Nanobody design against an ABM domain-containing protein

The target was an ABM domain-containing protein from Actinomycetes, or possibly one domain of it.

Target sequence: MRYLAQAIHYPKPEHRDDLIAAMGRMRAASAAVDGLEEIGGFEDADAGRLVAISVWSSLEAFQAGMAQLGAAIADVPFDEWERQKGSMQVFPQVA

Starting nanobody (VHH), numbered sequentially along the chain: EVQLVESGGGLVQAGGSLRLFCAASGFTFRDNIMSWLRQAPGKRREWVALITSGGRIKYADSVKDRFTISRDNAKNTVSLQMNSLKPEDTAIYFCARNDEDEIIRSYWQFAYWGQGTQVTVSS

The predicted pose of the binder on its target:
């Protein structure tokens, strides 16, 4: 069963490009991740937020894949770069 | 309090072997994914290996067939057997954990603990 993961980030204006670069490092590292079917970063400019989307072959693949990908952003100081705490949601595919 | 303490690093000649250990406390060890990361001087941290709570194992391509990760849930330890070491394996090695339930609900649970253990491979 496939799963959609959505992560939302609220960058401070001066750190928007820093967060986009971090998203790029996760995307580059994703080439080596089993069970990851799609990944992309998107911007909701009106709300000043970044949205990361990924599609996974199973919940287990998501759990292990995110543990693996976390290394690419282990140095990111989210507290300093975000104006509010981000979120993550994971949804099973139904159609 | 979560604590992860790495040990077993040292200086070894290329082709040699080392075994790293990570002692864990302050969380329900058996319910966590355990990982090894490494960081060479001047480089970003990279993922090396993981073992899930169910015992499934993954390795980075650069270490596959040379490194073996294992866990002992009775002793709350994870270890990394490193064989056929190369100079490019020189790095500080870090133990890390992720709670499998929390990773579903909160993506910034990528933290790791400990000072790391230095592995130096001379040619």
């Amino acid at each position: 069963m496939r799963y959609l993961a959505q992560a939302i980030h609220y960058p401070k204006p001066e750190h928007r490009d820093d967060l986009i670069a971090a998203m790029g490092r996760m995307r580059a590292a994703s080439a080596a991740v089993d069970g990851l079917e799609e990944i992309g970063g998107f911007e909701d400019a009106d709300a000043g937020r970044l949205v990361a989307i990924s599609v996974w072959s199973s919940l287990e693949a998501f759990q292990a894949g995110m543990a693996q990908l976390g290394a690419a952003i282990a140095d990111v100081p989210f507290d300093e770069w975000e104006r509010q705490k981000g979120s993550m949601q994971v949804f099973p595919q139904v159609a | 309090e979560v604590q992860l303490v790495e040990s077993g690093g040292g200086l070894v000649q290329a082709g040699g072997s080392l075994r790293l250990f990570c002692a864990a406390s302050g969380f329900t060890f058996r319910d966590n994914i355990m990982s090894w990361l490494r960081q060479a001087p001047g480089k970003r941290r990279e993922w090396v290996a993981l073992i899930t709570s169910g015992g499934r194992i993954k390795y980075a391509d650069s270490v596959k067939d040379r490194f073996t990760i294992s866990r002992d849930n009775a002793k709350n330890t994870v270890s990394l057997q490193m064989n056929s070491l190369k100079p490019e394996d020189t790095a500080i090695y870090f133990c890390a954990r992720n709670d499998e339930d929390e990773i579903i609900r909160s993506y910034w649970q990528f933290a790791y603990w400990g000072q790391g253990t230095q592995v130096t491979v001379s040619s």

All structures and effects on binding described here were computed, not measured.

Trial 1 applied p.Leu50Val + p.Trp108Gln to the starting design, and predicted binding was greatly reduced. In the binder's CDR2, Leu50 had rested against target Ala64 and Gln68, whereas the shorter valine only grazed Ala67. In CDR3, Trp108 had covered target Gly86 and Ser87, while glutamine met Phe78 instead. Binder Ile104 also lost target Leu59 and Gln63. Less nonpolar packing was a plausible cause, although the two changes were not separated. The starting design remained the current lead.

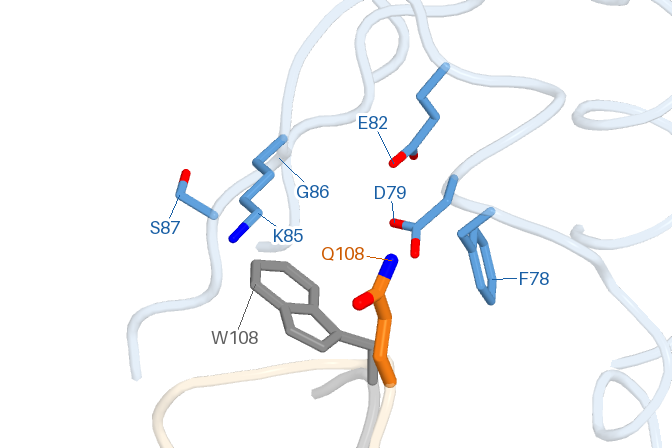
The p.Trp108Gln change near target Phe78, Gly86 and Ser87, with the old side chain in gray, the new one in orange and target residues in blue. In every panel, a dashed line is a polar contact in that particular model; the description keeps to bonds found in a majority of the models.

Trial 2 tested p.Ile33Thr + p.Thr52Leu, and the modelled interface deteriorated sharply. Ile33 in CDR1 had lain against Gln63 and Ala67 on a target helix, but the smaller, more polar threonine scarcely reached Ala67. Leucine at CDR2 position 52 added packing with target Glu60 and Ala64, yet binder Asn98, Ile103 and Ile104 all lost contacts along that helix. The losses apparently outweighed the gain.

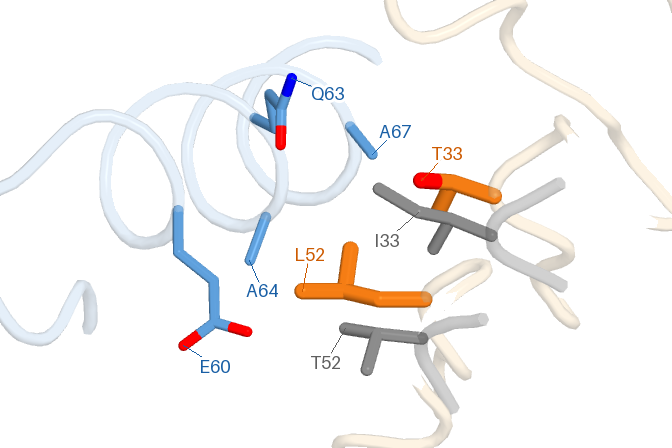
The p.Ile33Thr and p.Thr52Leu changes beside target Glu60, Gln63, Ala64 and Ala67.

In trial 3, p.Tyr107Phe + p.Phe110Tyr left predicted binding essentially unchanged. Tyr107 in CDR3 had hydrogen-bonded to target His9 and leaned on Phe78 and Met88. Phenylalanine, which lacks the hydroxyl, kept only a faint touch on Met88. Binder Phe110 had contacted target Met66, Gly70 and Ile73, whereas tyrosine found no consistent partner. Binder Trp108 picked up target Met88, but the contacts did not explain why so much loss was tolerated. Neither change was kept.

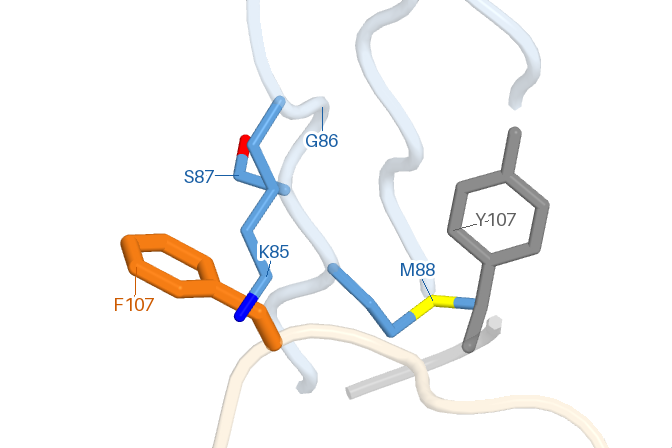
The p.Tyr107Phe change near target Lys85 to Met88, with the old binder laid onto the new pose.

Trial 4, p.Ile33Phe + p.Ser106Gly, gave a variant predicted to bind far more weakly. It could not be placed reliably on the target, so its contacts were unknown. An aromatic ring may have been too bulky for the space that Ile33 filled beside target Gln63 and Ala67. Glycine may also have loosened CDR3, where Ser106 had only brushed target Met88.

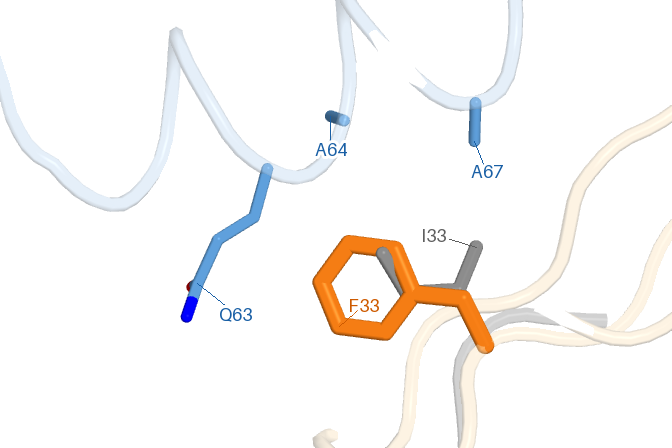
The p.Ile33Phe change beside target Gln63, Ala64 and Ala67.

With p.Ser35Leu + p.Arg56Pro in trial 5, predicted binding was strongly reduced. Leucine at CDR1 position 35 sat against target Ala67, which serine had hardly reached, and framework Trp47 gained target Ala71. In CDR2, however, proline gave up the salt bridge and packing between Arg56 and target Glu60. The backbone hydrogen bond from binder Glu100 to target Gln63 also disappeared. Losing the charge pair, or constraining the loop with proline, may have cost more than leucine supplied.

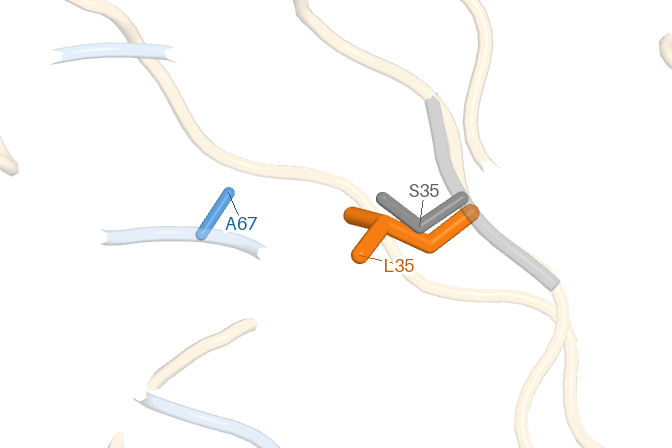
The p.Ser35Leu change next to target Ala67.

Trial 6 introduced p.Lys58Phe + p.Asn98Pro, and the modelled interface deteriorated severely. Lys58 in CDR2 had been in marginal contact with target Asp34, Ala64 and Gln68, while Asn98 in CDR3 had rested on Ala67. No dependable binding arrangement emerged for the variant. Proline could have distorted the base of CDR3, and phenylalanine removed a positive charge near an acidic target residue, but neither explanation was tested alone.

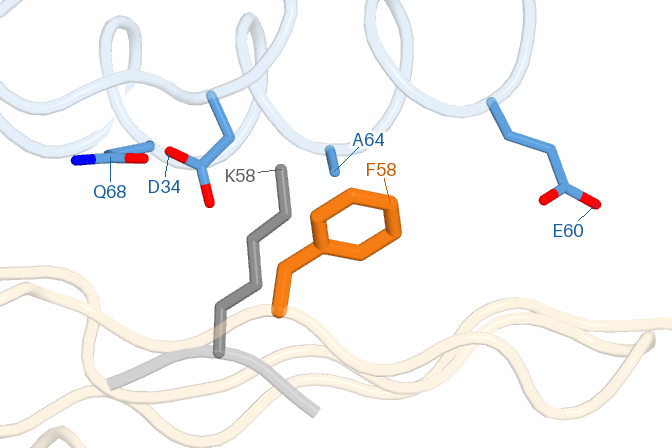
The p.Lys58Phe change among target Asp34, Glu60, Ala64 and Gln68.

The single change p.Ala111Asp reduced predicted binding in trial 7. Neither residue at this CDR3 position held a lasting contact with the target, and the only difference elsewhere was new packing between binder Lys58 and target Asp34. The contacts therefore did not account for the result, though the added charge might have affected the loop's shape.

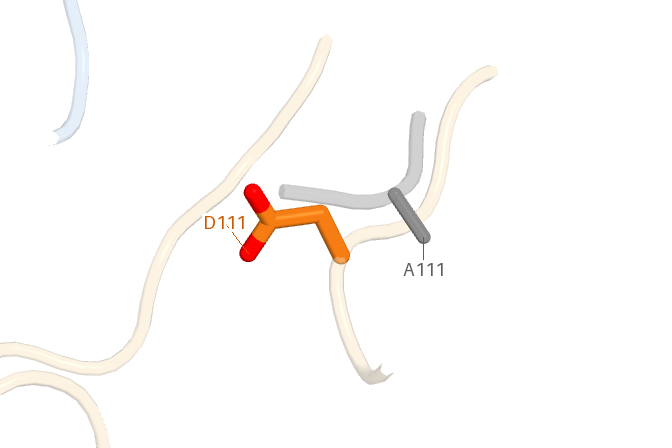
The p.Ala111Asp change, with no target residue close enough to be drawn.

Trial 8 tested p.Ile104Leu, and the variant was predicted to bind more tightly. This CDR3 position kept its contacts with target Leu59 and Gln63 but exchanged Val90, on a strand, for Phe62, on the helix. Binder Tyr107 also gained a hydrogen bond to the backbone of target Gly86 and packing with Ser87. Leucine matches isoleucine in size but branches farther from the backbone, which probably suited this hydrophobic patch better. The variant became the current lead.

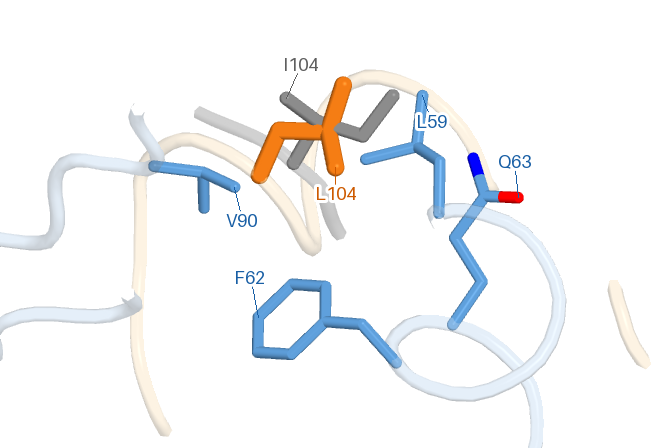
The p.Ile104Leu change among target Leu59, Phe62, Gln63 and Val90.

When trial 9 added p.Leu50Phe + p.Leu104Glu to that lead, predicted binding was reduced. Phe50 met the same target residues as leucine, Ala64 and Gln68. Glu104, in contrast, left target Leu59, Phe62 and Gln63 and only skimmed Met88, while binder Tyr107 lost its hydrogen bond to target Glu82. Placing a carboxylate at a largely nonpolar patch was the likelier problem, and new hydrogen bonds from binder Lys58 to target Ala32 and Gln68 evidently did not compensate.

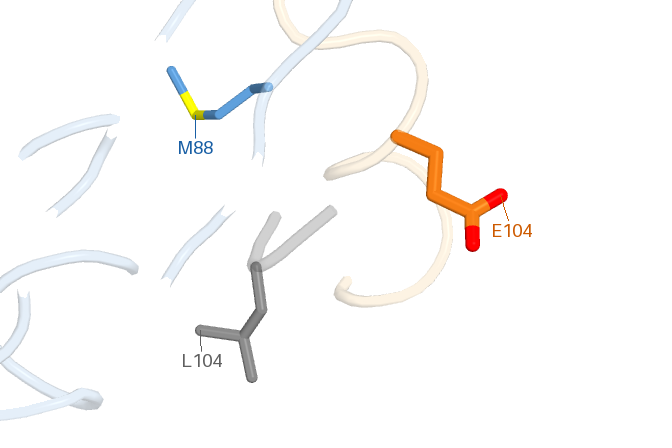
The p.Leu104Glu change near target Met88, with the old binder laid onto the new pose.

In trial 10, p.Ile33Ser caused a large deterioration of the modelled interface. Where isoleucine had fitted against target Gln63 and Ala67, the serine variant had no trustworthy placement at all. This change isolated position 33 and suggested that its nonpolar bulk helped seat CDR1 on the helix. The earlier threonine and phenylalanine variants were consistent with a need for a medium-sized aliphatic side chain, although each had carried a second change.

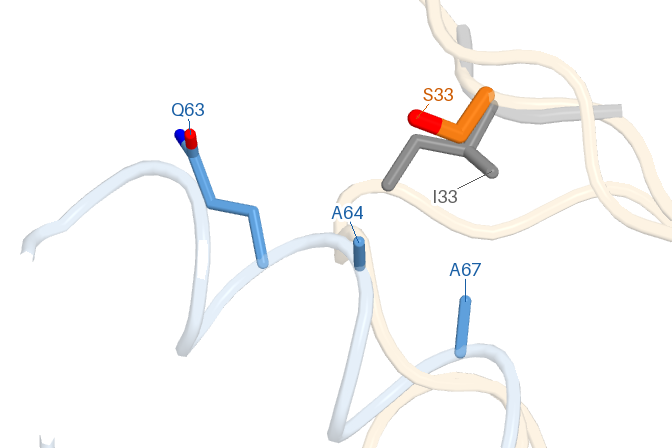
The p.Ile33Ser change beside target Gln63, Ala64 and Ala67, with the variant laid onto the earlier design's pose.

Trial 11 combined p.Ser35Lys + p.Arg105His, and the result was predicted to bind much more weakly. Ser35 in CDR1 and Arg105 in CDR3 had made only glancing contacts, with target Ala67 and Met88 respectively. The variant's position was too uncertain to show what replaced them. Since leucine at position 35 had also been part of a large decline, there may have been little room there for a long side chain, especially a charged one.

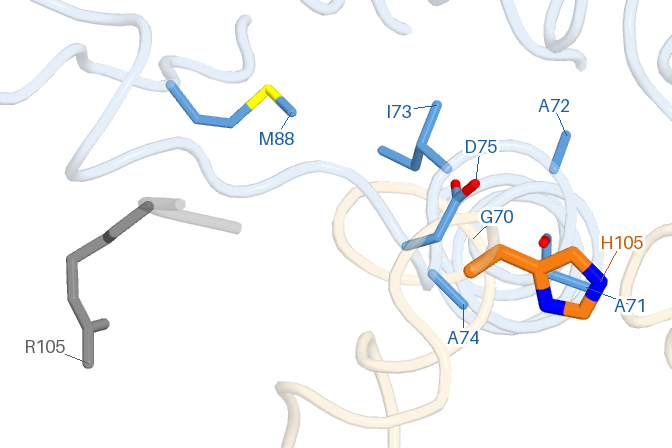
The p.Arg105His change with target Gly70 to Asp75 and Met88, showing the variant laid onto the earlier design's pose.

After p.Ile103Gln in trial 12, the modelled interface deteriorated. Ile103 in CDR3 had nestled against target Gln63, Met66 and Ala67. Glutamine left that helix and came only loosely into contact with target Met88 and Val90. Binder Leu104 also lost target Gln63, and binder Tyr107 lost its hydrogen bond to target Gly86. A polar amide seemed a poor substitute for a hydrocarbon against the methionine and alanine.

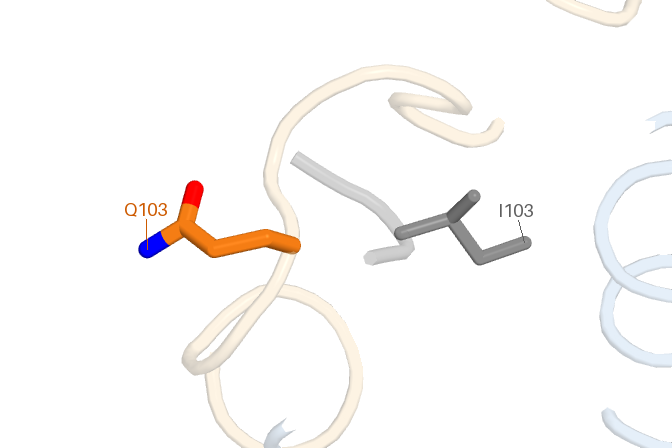
The p.Ile103Gln change, with the old binder laid onto the new pose and no target residue near enough to be drawn.

Trial 13 made the changes p.Ile103Glu + p.Phe110Val, which greatly reduced predicted binding. In the current lead, Ile103 lay on target Gln63, Met66 and Ala67, and Phe110 on target Ala67, Gly70 and Ala71. The variant yielded no credible complex. Charging one of these side chains while shrinking the other probably removed much of CDR3's hydrophobic hold on the helical surface.

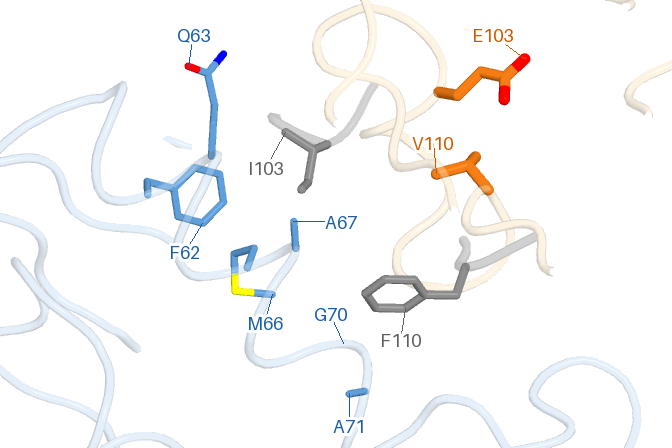
The p.Ile103Glu and p.Phe110Val changes near target Gln63, Met66, Ala67 and Gly70, with the variant laid onto the earlier design's pose.

Trial 14 tested p.Ser106Gly alone, and the design was predicted to bind more weakly. Both residues only brushed target Met88, but the neighbouring binder Tyr107 lost its packing with target His9 and Phe78 and its hydrogen bond to Glu82. Other CDR3 residues gained contacts with target Phe62, Gln63 and Met66. Serine may have mattered indirectly, holding Tyr107 in place better than flexible glycine could.

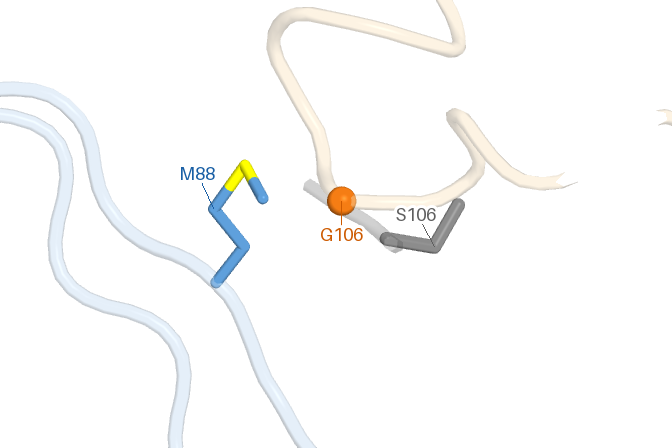
The p.Ser106Gly change next to target Met88.

With p.Asn98Thr + p.Phe110Tyr in trial 15, the modelled interface improved. Thr98 preserved asparagine's contact with target Ala67, whereas Tyr110 gave up phenylalanine's packing with target Ala67, Gly70 and Ala71. Binder Glu100 gained packing with target Gln63 as binder Leu104 lost it, and binder Ile103 reached target Phe62. The branched threonine may have helped CDR3 settle, but the contacts gave no clear explanation and neither change was isolated. Both were carried into the current lead.

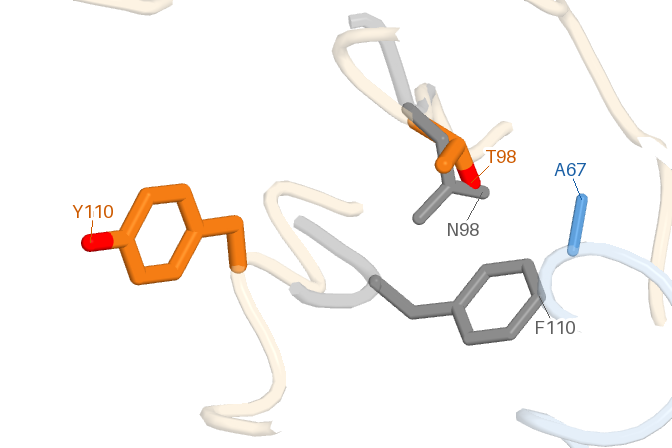
The p.Asn98Thr and p.Phe110Tyr changes near target Ala67, with the old binder laid onto the new pose.

In trial 16, p.Trp108Gln + p.Gln109Pro improved predicted binding. CDR3 position 108 moved from target Lys85 to Phe78, and Pro109 fitted against target Met66 and Gly70, where Gln109 had had no regular partner. Binder Tyr110 now lay against target Ala67 and hydrogen-bonded to its backbone. Binder Tyr107 gained target Ala7 but lost its hydrogen bond to His9. Proline plausibly added nonpolar surface while stiffening the loop, though it was not tested alone. Gln108, part of the decline in trial 1, was at least tolerated in this setting. Both changes joined the current lead.

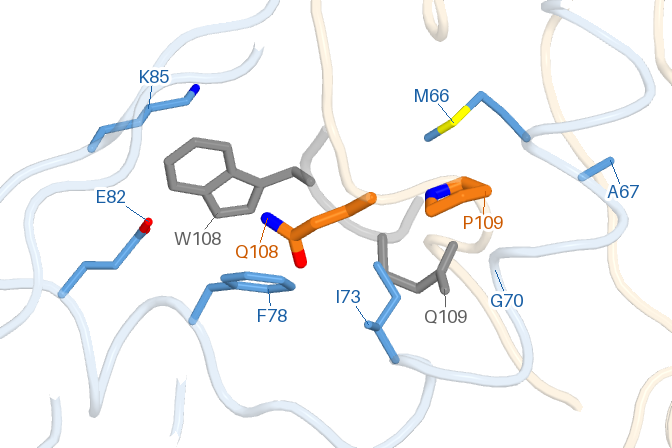
The p.Trp108Gln and p.Gln109Pro changes among target Met66, Gly70, Phe78 and Lys85.

Trial 17 introduced p.Gly54Ser, and predicted binding stayed about the same. Neither glycine nor serine at this CDR2 position engaged the target consistently, so the small polar side chain presumably had little to add or disturb. The current lead kept its glycine.

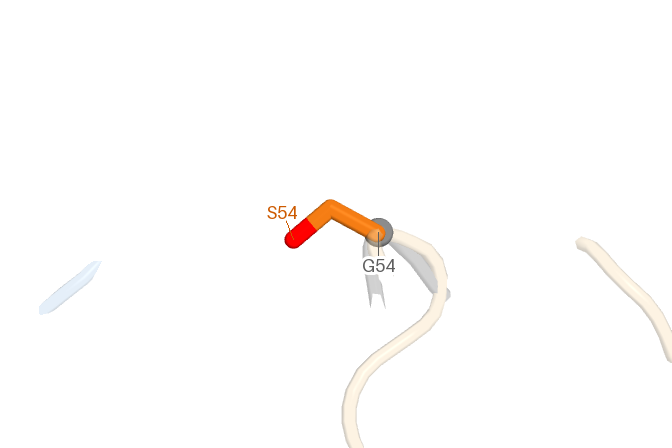
The p.Gly54Ser change, with no target residue within drawing distance.

Trial 18 paired p.Thr98Trp + p.Tyr110His, and the modelled interface deteriorated markedly. Trp98 reached target Gly70 as well as Ala67, but His110 retained neither tyrosine's packing with those residues nor its hydrogen bond to the Ala67 backbone. Binder Pro109 also came away from target Met66 and Gly70. The large indole may have crowded its neighbours off the helix, and histidine may have been too short to stand in for tyrosine. The changes were not kept.

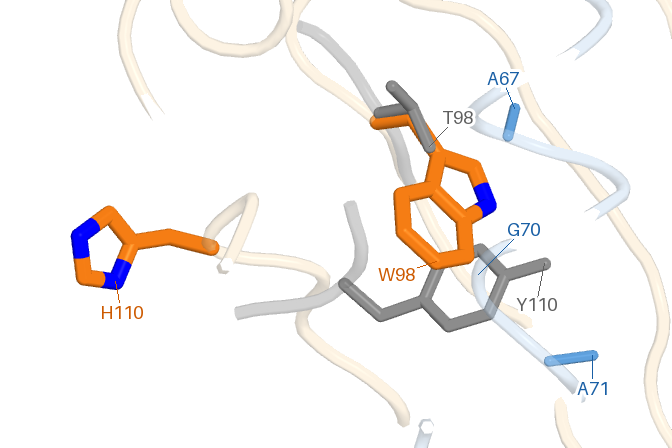
The p.Thr98Trp and p.Tyr110His changes near target Ala67, Gly70 and Ala71, with the old binder laid onto the new pose.

The best design overall was the lead from trial 16, carrying p.Asn98Thr + p.Ile104Leu + p.Trp108Gln + p.Gln109Pro + p.Phe110Tyr, all in CDR3. It was predicted to bind far more tightly than the starting nanobody, and its interface was modelled with confidence.

Final sequence: EVQLVESGGGLVQAGGSLRLFCAASGFTFRDNIMSWLRQAPGKRREWVALITSGGRIKYADSVKDRFTISRDNAKNTVSLQMNSLKPEDTAIYFCARTDEDEILRSYQPYAYWGQGTQVTVSS

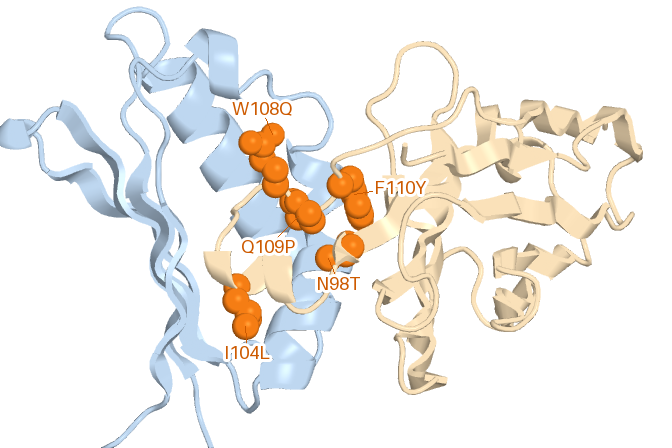
The whole final complex, with the target in pale blue, the binder in pale orange and side chains that differ from the start as orange spheres.

Overall, the predictions favored closely fitted, mostly nonpolar side chains along the target's helical surface from Phe62 to Ala71. On the binder, that meant medium-sized aliphatic residues at Ile33, Ile103 and Leu104, a compact Thr98, and Pro109 beside a hydrogen-bonding Tyr110. Binder Tyr107 covered a second patch around target His9, Phe78, Glu82 and Gly86, apparently supported by binder Ser106, although phenylalanine at 107 was tolerated in one pairing. Binder Leu37, Trp47, Leu50 and Trp113 extended the packing, while Arg44 and Arg56 formed salt bridges with target Asp75 and Asp34 in the final model.

The predictions disfavored serine at binder position 33, glutamine at 103, glycine at 106 and aspartate at 111. With less certainty, because the evidence came from paired changes, they also argued against negative charge at 103 or 104, large side chains at 33, 35 or 98, a shorter one at 50, and proline at 56 or 98.